Researcher: The target is the Complex 1 LYR protein domain-containing protein from Agaricomycetes.

Target sequence: MSHPTPNSILRLYSSMLRTSRSFSSYNFREYFVRRTKSTFREIQAEKDPLRAASLFRKAAEEHTVLKRSALVNQLYGGWRLVVEKQKPVRQRSDS

Starting antibody Fv, numbered sequentially along each chain: VH: QVQLQQSGAEVKKPGSSVKVSCKASGGSISTYGISWVRQAPGQGLEWMGGISLLFDTANYAQKFQGRVTITADESTSTAYMELSSLRSEDTAVYYCAQYRPFGRNIDYWGKGTLVTVSS VL: SYVLTQPPSASGTPGQRVAISCSGSNSNLGSHYVHWYQQLPGAAPKLLIYSDSNRASGVPDRFSGSNSGTSASLAISRLQSEDEADYYCAAALLDEDTVVFGGGTKVTVL

In silico complex, binder last:
């Protein structure tokens, strides 16, 4: 498996930032934006192709979970979630 | 293809400041960063610093820490580099270039801005 | 304070292979991304090689790069007169989020 391309990393990062910014709670938005930046700093620093691909795949899986949490928040007005197990939902993220 | 348009040449006196602009067209400054690299006459390339709106960070080479400020205006797709307390050894061509945060490389260079500091 | 060292000059005749070394001030160069730039006389620099060994778009395959972990190298095979230029290595420092350029190597085609 080859190192993910810089453009593919950029697209996922931009998408995850949009999703993170969609949550209604300021604290959840701030948390998920910071977490997303930290995740992609780790990918940015990784030179080993196999490890970089693994980190990228994990980030993509996290984004899938984050999108579901954002959808649930929009449908039900947000919940209190266990942060380490589920991601809060997205606020008006058409930005 | 992105193009970087830099402001025109400047002549400055020692002790003053210069602010060079770098406007991106054909692309968005919000999806990549801008690095600033200078080259004194007959000398090599010297990285000064850069800005990334994706990470909301600006970083500077230690040599320039305290004298250089790099900013960006996303609405105009323009980055700026301001160098203060100018000295004659700051005479150089100042380049801006696209910084790709996930490749950590510098690509697509502007044509450069000559800043002359006369003593 | 990280320093990249390049030879100040290199030369060859057309058709020869020329290699340019780039040594870091410690043995940790392999953990950084190394890039190579070409600067033709009177022009802005141009990216040749990124992330140790990848050619930038439009760069001929006679340019190649490598990073052994303690030093990096740019090789120009089948040297041509248009390859006469200054060449710079650069390292993106993972632990400082900064970039350092080598001092440059002037390649002369004899």

Modeller: All structures and binding effects here are computed, not measured.

Researcher: Using H: and L: for the antibody's heavy and light chains, and no prefix for the target, what does H:Pro101 to Tyr do?

Modeller: This CDR-H3 proline hydrogen-bonds to Gln44 through its backbone. The change is expected to hurt. Tyrosine only grazes Gln44, and L:Leu94 loses Ala45, so the bulky ring may displace the loop.

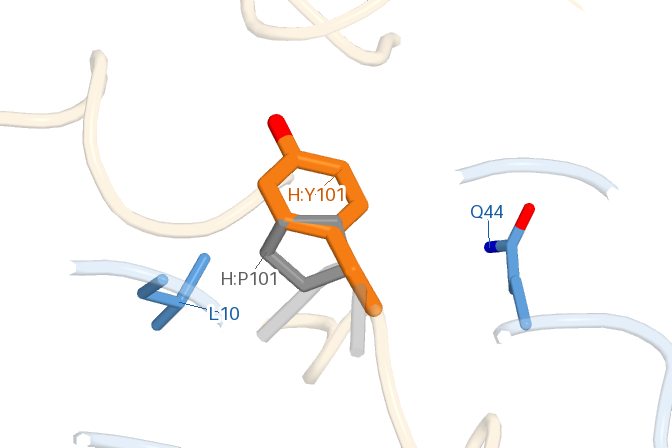
H:Pro101 to Tyr near Leu10 and Gln44, with old side chains gray, new ones orange and target residues blue. Dashes in these pictures mark polar contacts in a single prediction; the text goes by what most predictions agree on, which may be fewer bonds.

Researcher: What about H:Arg104 to Asn, L:Gly30 to Asp and L:Tyr33 to Phe together?

Modeller: The arginine rests against Gln44. In CDR-L1, the glycine's backbone bonds to Lys47, which the tyrosine also contacts. The modelled interaction gets much weaker. No reliable pose emerges, and the blame cannot be divided.

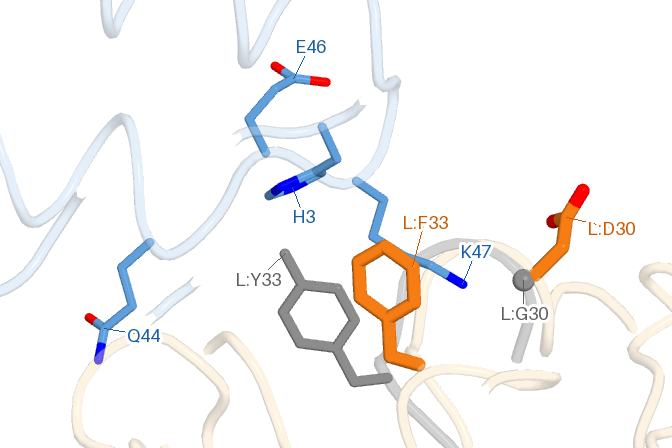
L:Tyr33 to Phe and L:Gly30 to Asp, overlaid on the parent's pose near Gln44, Glu46 and Lys47.

Researcher: And H:Pro101 to Asn?

Modeller: This again replaces the proline bonded to Gln44. It ranks higher and becomes the parent, the design that further changes build on. The backbone bond remains, so contacts don't explain the gain. Perhaps asparagine relaxes the loop without tyrosine's bulk.

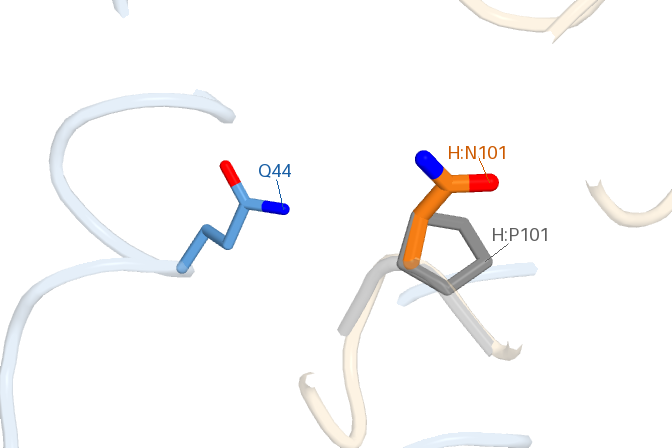
H:Pro101 to Asn beside Gln44.

Researcher: How does H:Ser30 to Glu fare?

Modeller: This CDR-H1 serine has no lasting contact with the target. Predicted binding is essentially unchanged, and the parent stays. Glutamate finds no partner either.

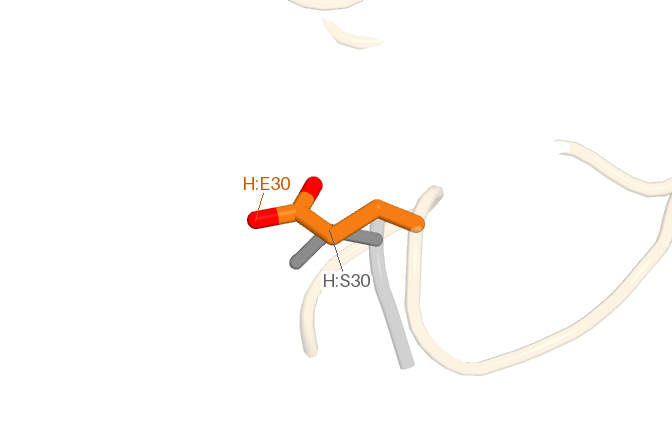
H:Ser30 to Glu, with no target residue close enough to draw.

Researcher: Suppose we combine H:Thr57 to Ile, H:Phe102 to Pro and L:Leu94 to Asp.

Modeller: The threonine brushes Arg41, and the leucine lies against Gln44 and Ala45. The phenylalanine, in CDR-H3, nestles among Pro6, Ile9, Leu10, Tyr13, Phe40 and Gln44. This set is expected to reduce affinity sharply, and its placement is uncertain. Removing the ring from that largely hydrophobic patch is a plausible cause, though this round doesn't isolate it.

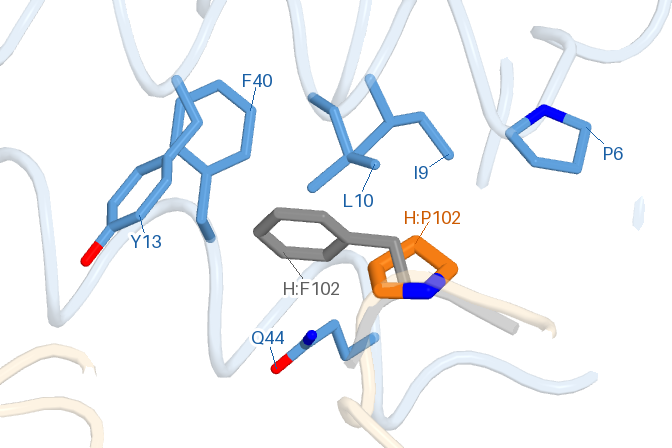
H:Phe102 to Pro among Pro6, Ile9, Leu10, Tyr13, Phe40 and Gln44.

Researcher: What happens with H:Phe55 to Val?

Modeller: This CDR-H2 ring packs against Tyr13, Lys37 and Arg41. The change is predicted to diminish binding greatly, leaving no dependable pose. Valine is hydrophobic but probably too short to span the tyrosine ring and the long stems of those basic residues.

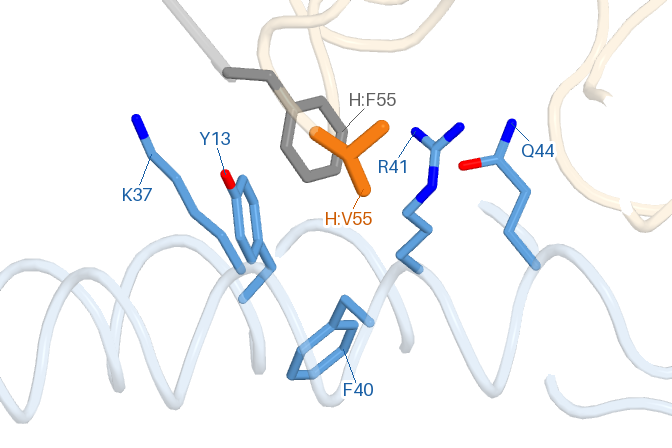
H:Phe55 to Val near Tyr13, Lys37 and Arg41.

Researcher: And H:Phe55 to Val with H:Phe102 to Ile and H:Arg104 to Thr?

Modeller: That replaces both rings flanking Tyr13 and the arginine against Gln44. It ranks far lower, with no convincing placement. The valine alone does similar damage, so we learn little about the other two.

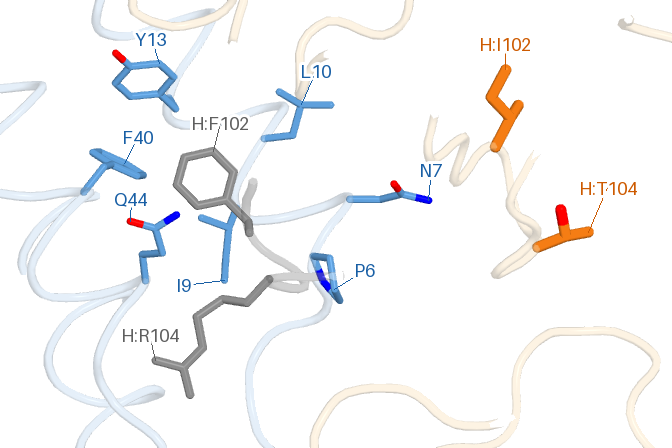
H:Phe102 to Ile and H:Arg104 to Thr, overlaid on the parent's pose near Leu10, Tyr13 and Gln44.

Researcher: What about H:Phe102 to Tyr alone?

Modeller: That adds a hydroxyl to the ring sitting among Ile9, Leu10 and Phe40. It is expected to hurt badly. The complex has no trustworthy pose, suggesting that the patch lacks room or a hydrogen-bonding partner for the hydroxyl.

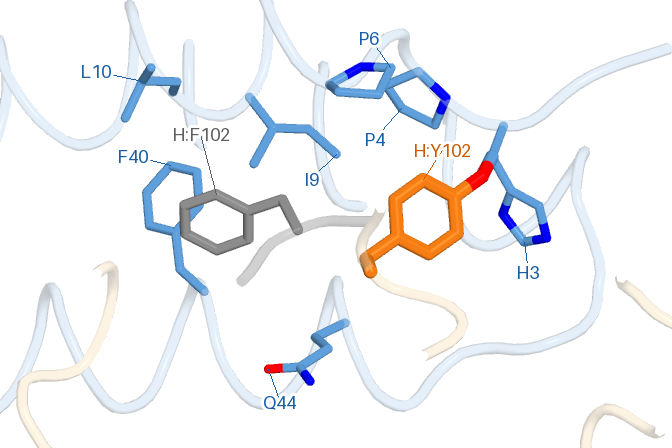
H:Phe102 to Tyr near Pro6, Ile9, Leu10 and Phe40.

Researcher: How do H:Thr57 to Ser, H:Asn101 to Thr and L:Tyr33 to Ile do together?

Modeller: The old residues respectively skim Arg41, bond to Gln44 and lean on Lys47. The modelled interaction gets far weaker. H:Thr101 keeps the backbone bond, but the serine and isoleucine make no stable contact. H:Phe55 gains a backbone bond to Arg41 while losing Lys37, L:Leu94 leaves Gln44, and the salt bridge from L:Asp97 to Arg41 breaks. These scattered losses may add up.

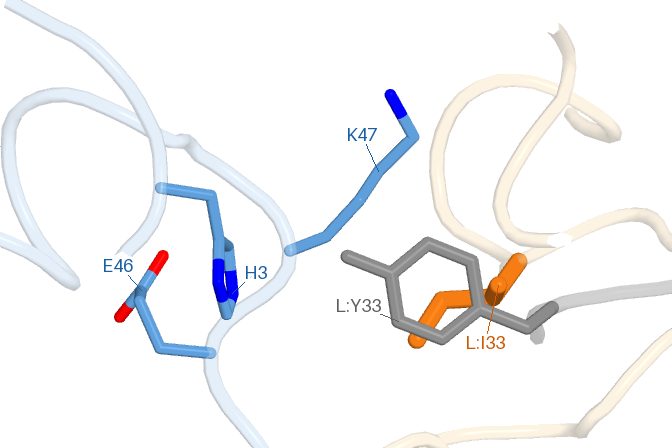
L:Tyr33 to Ile near His3, Glu46 and Lys47.

Researcher: What does H:Phe55 to Asn do?

Modeller: It puts a small amide where the ring meets Tyr13, Lys37 and Arg41. Affinity is expected to fall steeply, and no clear pose forms. Like valine, asparagine probably offers too little packing surface.

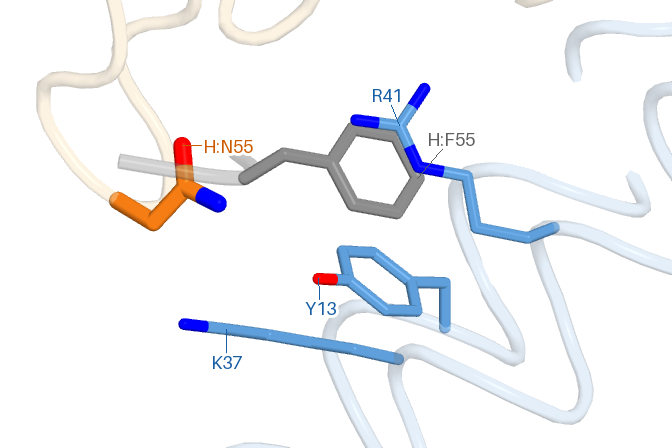
H:Phe55 to Asn, overlaid on the parent's pose near Tyr13, Lys37 and Arg41.

Researcher: And L:Ser31 to Pro?

Modeller: The serine makes only glancing contact with Lys47. The variant ranks lower. Proline's contact is just as faint, so any cost may come from constraining CDR-L1.

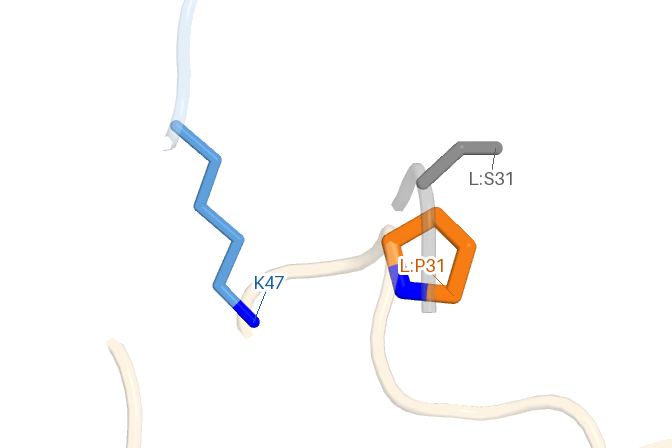
L:Ser31 to Pro beside Lys47.

Researcher: Take H:Phe55 to Trp, H:Tyr99 to Asn and L:Leu94 to Ser.

Modeller: The phenylalanine covers Tyr13, Lys37 and Arg41, the tyrosine grazes Gln44, and the leucine meets Gln44 and Ala45. Together they are predicted to diminish binding severely, with no settled pose. Tryptophan may be too large, but either companion could be responsible.

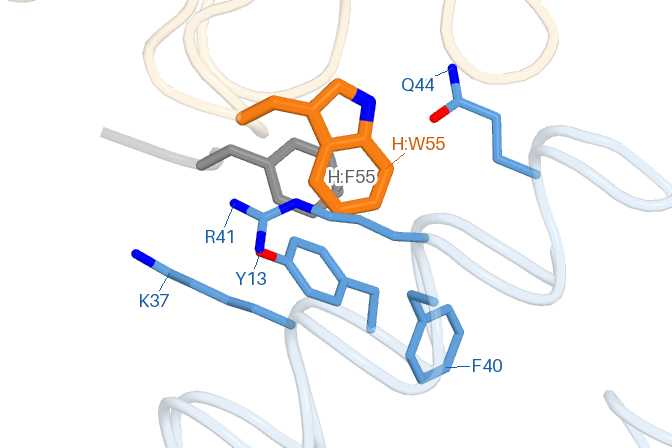
H:Phe55 to Trp near Tyr13, Lys37, Phe40 and Arg41.

Researcher: What about H:Gly103 to Glu?

Modeller: This CDR-H3 glycine lightly touches Pro6. The change is expected to hurt. Glutamate packs against Pro6, H:Phe55 gains Phe40, and H:Arg104 bonds to Gln44's backbone. However, H:Phe102 loses Tyr13, L:Leu94 loses Gln44, and L:Asp97 loses its bridge to Arg41. The added side chain seems to disturb more valuable contacts than it creates.

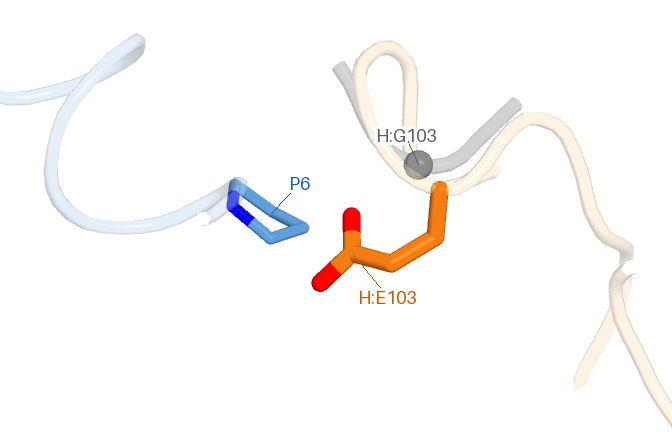
H:Gly103 to Glu beside Pro6.

Researcher: And H:Ser30 to Glu with L:Ser31 to Lys and L:His32 to Gln?

Modeller: H:Ser30 has no steady partner, L:Ser31 brushes Lys47, and the histidine's backbone bonds to Lys47. The trio is expected to enhance affinity and becomes the parent. The contacts stay the same and offer no explanation. Since the glutamate alone is neutral, the light-chain changes or the combination may be responsible.

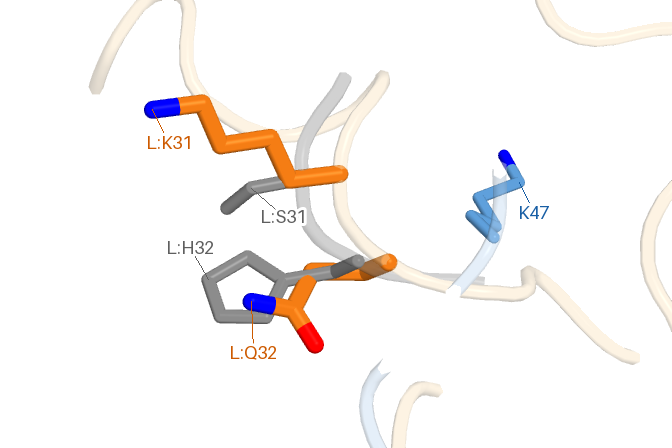
L:His32 to Gln and L:Ser31 to Lys beside Lys47.

Researcher: How does H:Arg100 to Asn fare?

Modeller: This CDR-H3 arginine hardly reaches Asn7. The change is predicted to boost binding and is carried forward. Asparagine hydrogen-bonds to Asn7 and Pro6's backbone, and packs against Pro6 and Leu10. The pose shifts: H:Glu30 now contacts Leu17 and Lys37 and forms a salt bridge with Arg21. Meanwhile, H:Leu54 loses Leu10 and its backbone bond to Tyr13, and H:Phe55 leaves Tyr13. The compact amide probably fits this helix better, and the shift gives the previously idle glutamate basic partners.

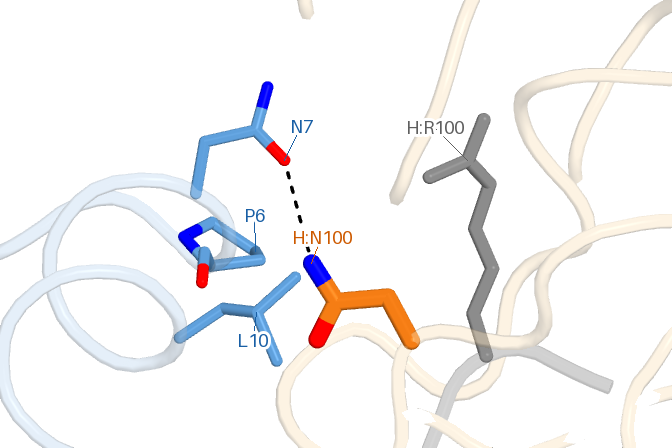
H:Arg100 to Asn beside Pro6, Asn7 and Leu10.

Researcher: What does H:Phe102 to Asn do on this parent?

Modeller: The ring still fills the patch formed by Pro6, Ile9, Leu10, Tyr13, Phe40 and Gln44. The variant ranks far lower. Asparagine reaches only Pro6 and Ile9, and H:Arg104 loses a hydrogen bond to Gln44. Together with the tyrosine result, this suggests the site needs a large, wholly nonpolar side chain.

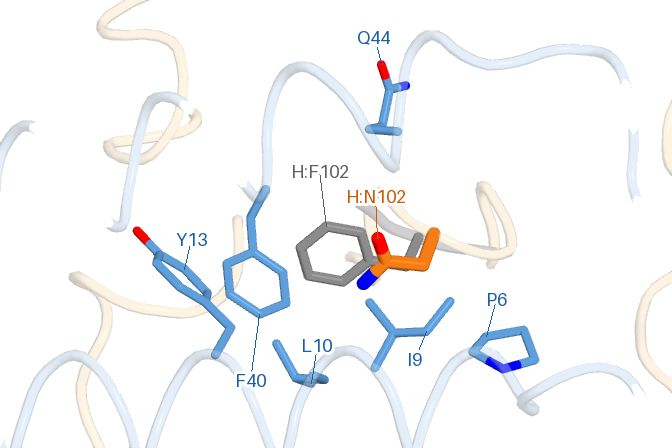
H:Phe102 to Asn among Pro6, Ile9, Leu10, Tyr13, Phe40 and Gln44.

Researcher: What about H:Leu54 to Thr, H:Gly103 to Leu and L:Tyr50 to Gln?

Modeller: The leucine now lies against Tyr13, Lys37 and Arg41, with a backbone bond to Arg41. The glycine skims Pro6, and the framework tyrosine rests on it. The modelled interaction gets much weaker, and the pose is unresolved. Lost leucine packing or crowding at H:103 could each contribute.

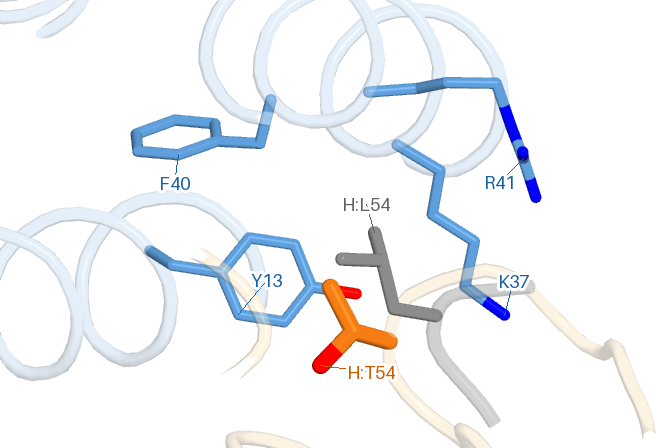
H:Leu54 to Thr near Tyr13, Lys37, Phe40 and Arg41.

Researcher: And L:Tyr50 to Ala?

Modeller: That removes the ring resting on Pro6. It ranks about level, so the parent stays. Alanine makes no lasting contact and H:Tyr32 loses Leu10, suggesting that both contacts are dispensable.

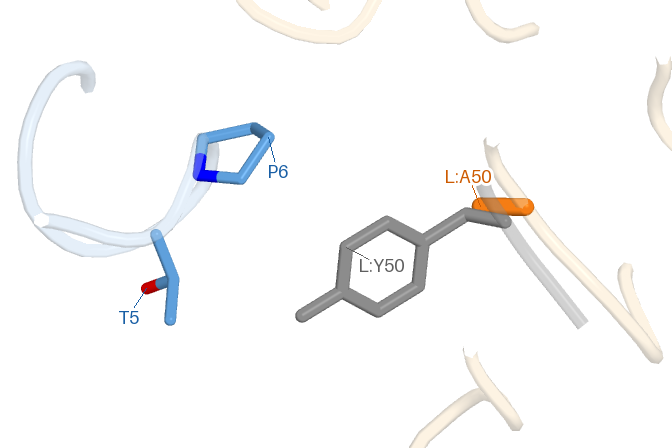
L:Tyr50 to Ala near Thr5 and Pro6.

Researcher: Which design comes out best overall?

Modeller: The one carrying H:Ser30 to Glu, H:Arg100 to Asn, H:Pro101 to Asn, L:Ser31 to Lys and L:His32 to Gln. It ranks far higher than the start, with a confidently predicted interface.

Its sequence: VH: QVQLQQSGAEVKKPGSSVKVSCKASGGSIETYGISWVRQAPGQGLEWMGGISLLFDTANYAQKFQGRVTITADESTSTAYMELSSLRSEDTAVYYCAQYNNFGRNIDYWGKGTLVTVSS VL: SYVLTQPPSASGTPGQRVAISCSGSNSNLGKQYVHWYQQLPGAAPKLLIYSDSNRASGVPDRFSGSNSGTSASLAISRLQSEDEADYYCAAALLDEDTVVFGGGTKVTVL

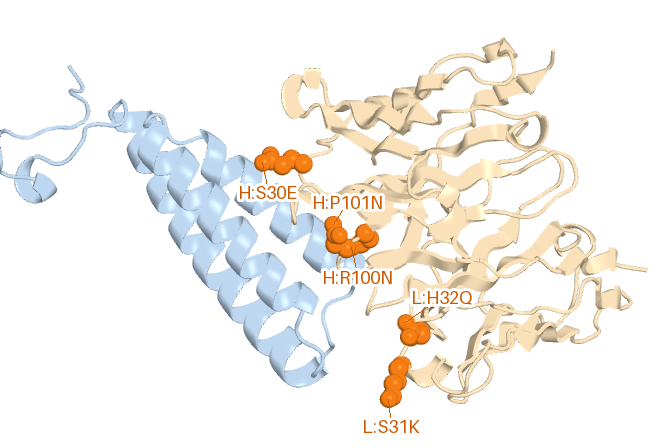
The final complex, with the target pale blue, the binder pale orange and side chains that differ from the start as orange spheres.

Researcher: So what does this target want from a binder?

Modeller: The predictions favor a mostly heavy-chain grip on its helices, centered on phenylalanine at H:102 in the patch around Ile9, Leu10, Tyr13 and Phe40. In the final pose, H:Leu54 and H:Phe55 supply broad nonpolar packing along Lys37, Arg41 and Gln44. Around that core, they favor a small amide at H:100 for Pro6 and Asn7, and asparagine at H:101 with its backbone bonded to Gln44. H:Arg104 also bonds to Gln44, and the acidic H:Glu30 pairs with Arg21 and Lys37, though neither role is tested alone in this pose.

The predictions argue against shrinking H:Phe55 or H:Phe102, adding even a hydroxyl to the latter, or placing a bulky ring at H:101, a side chain at H:103 or proline at L:31.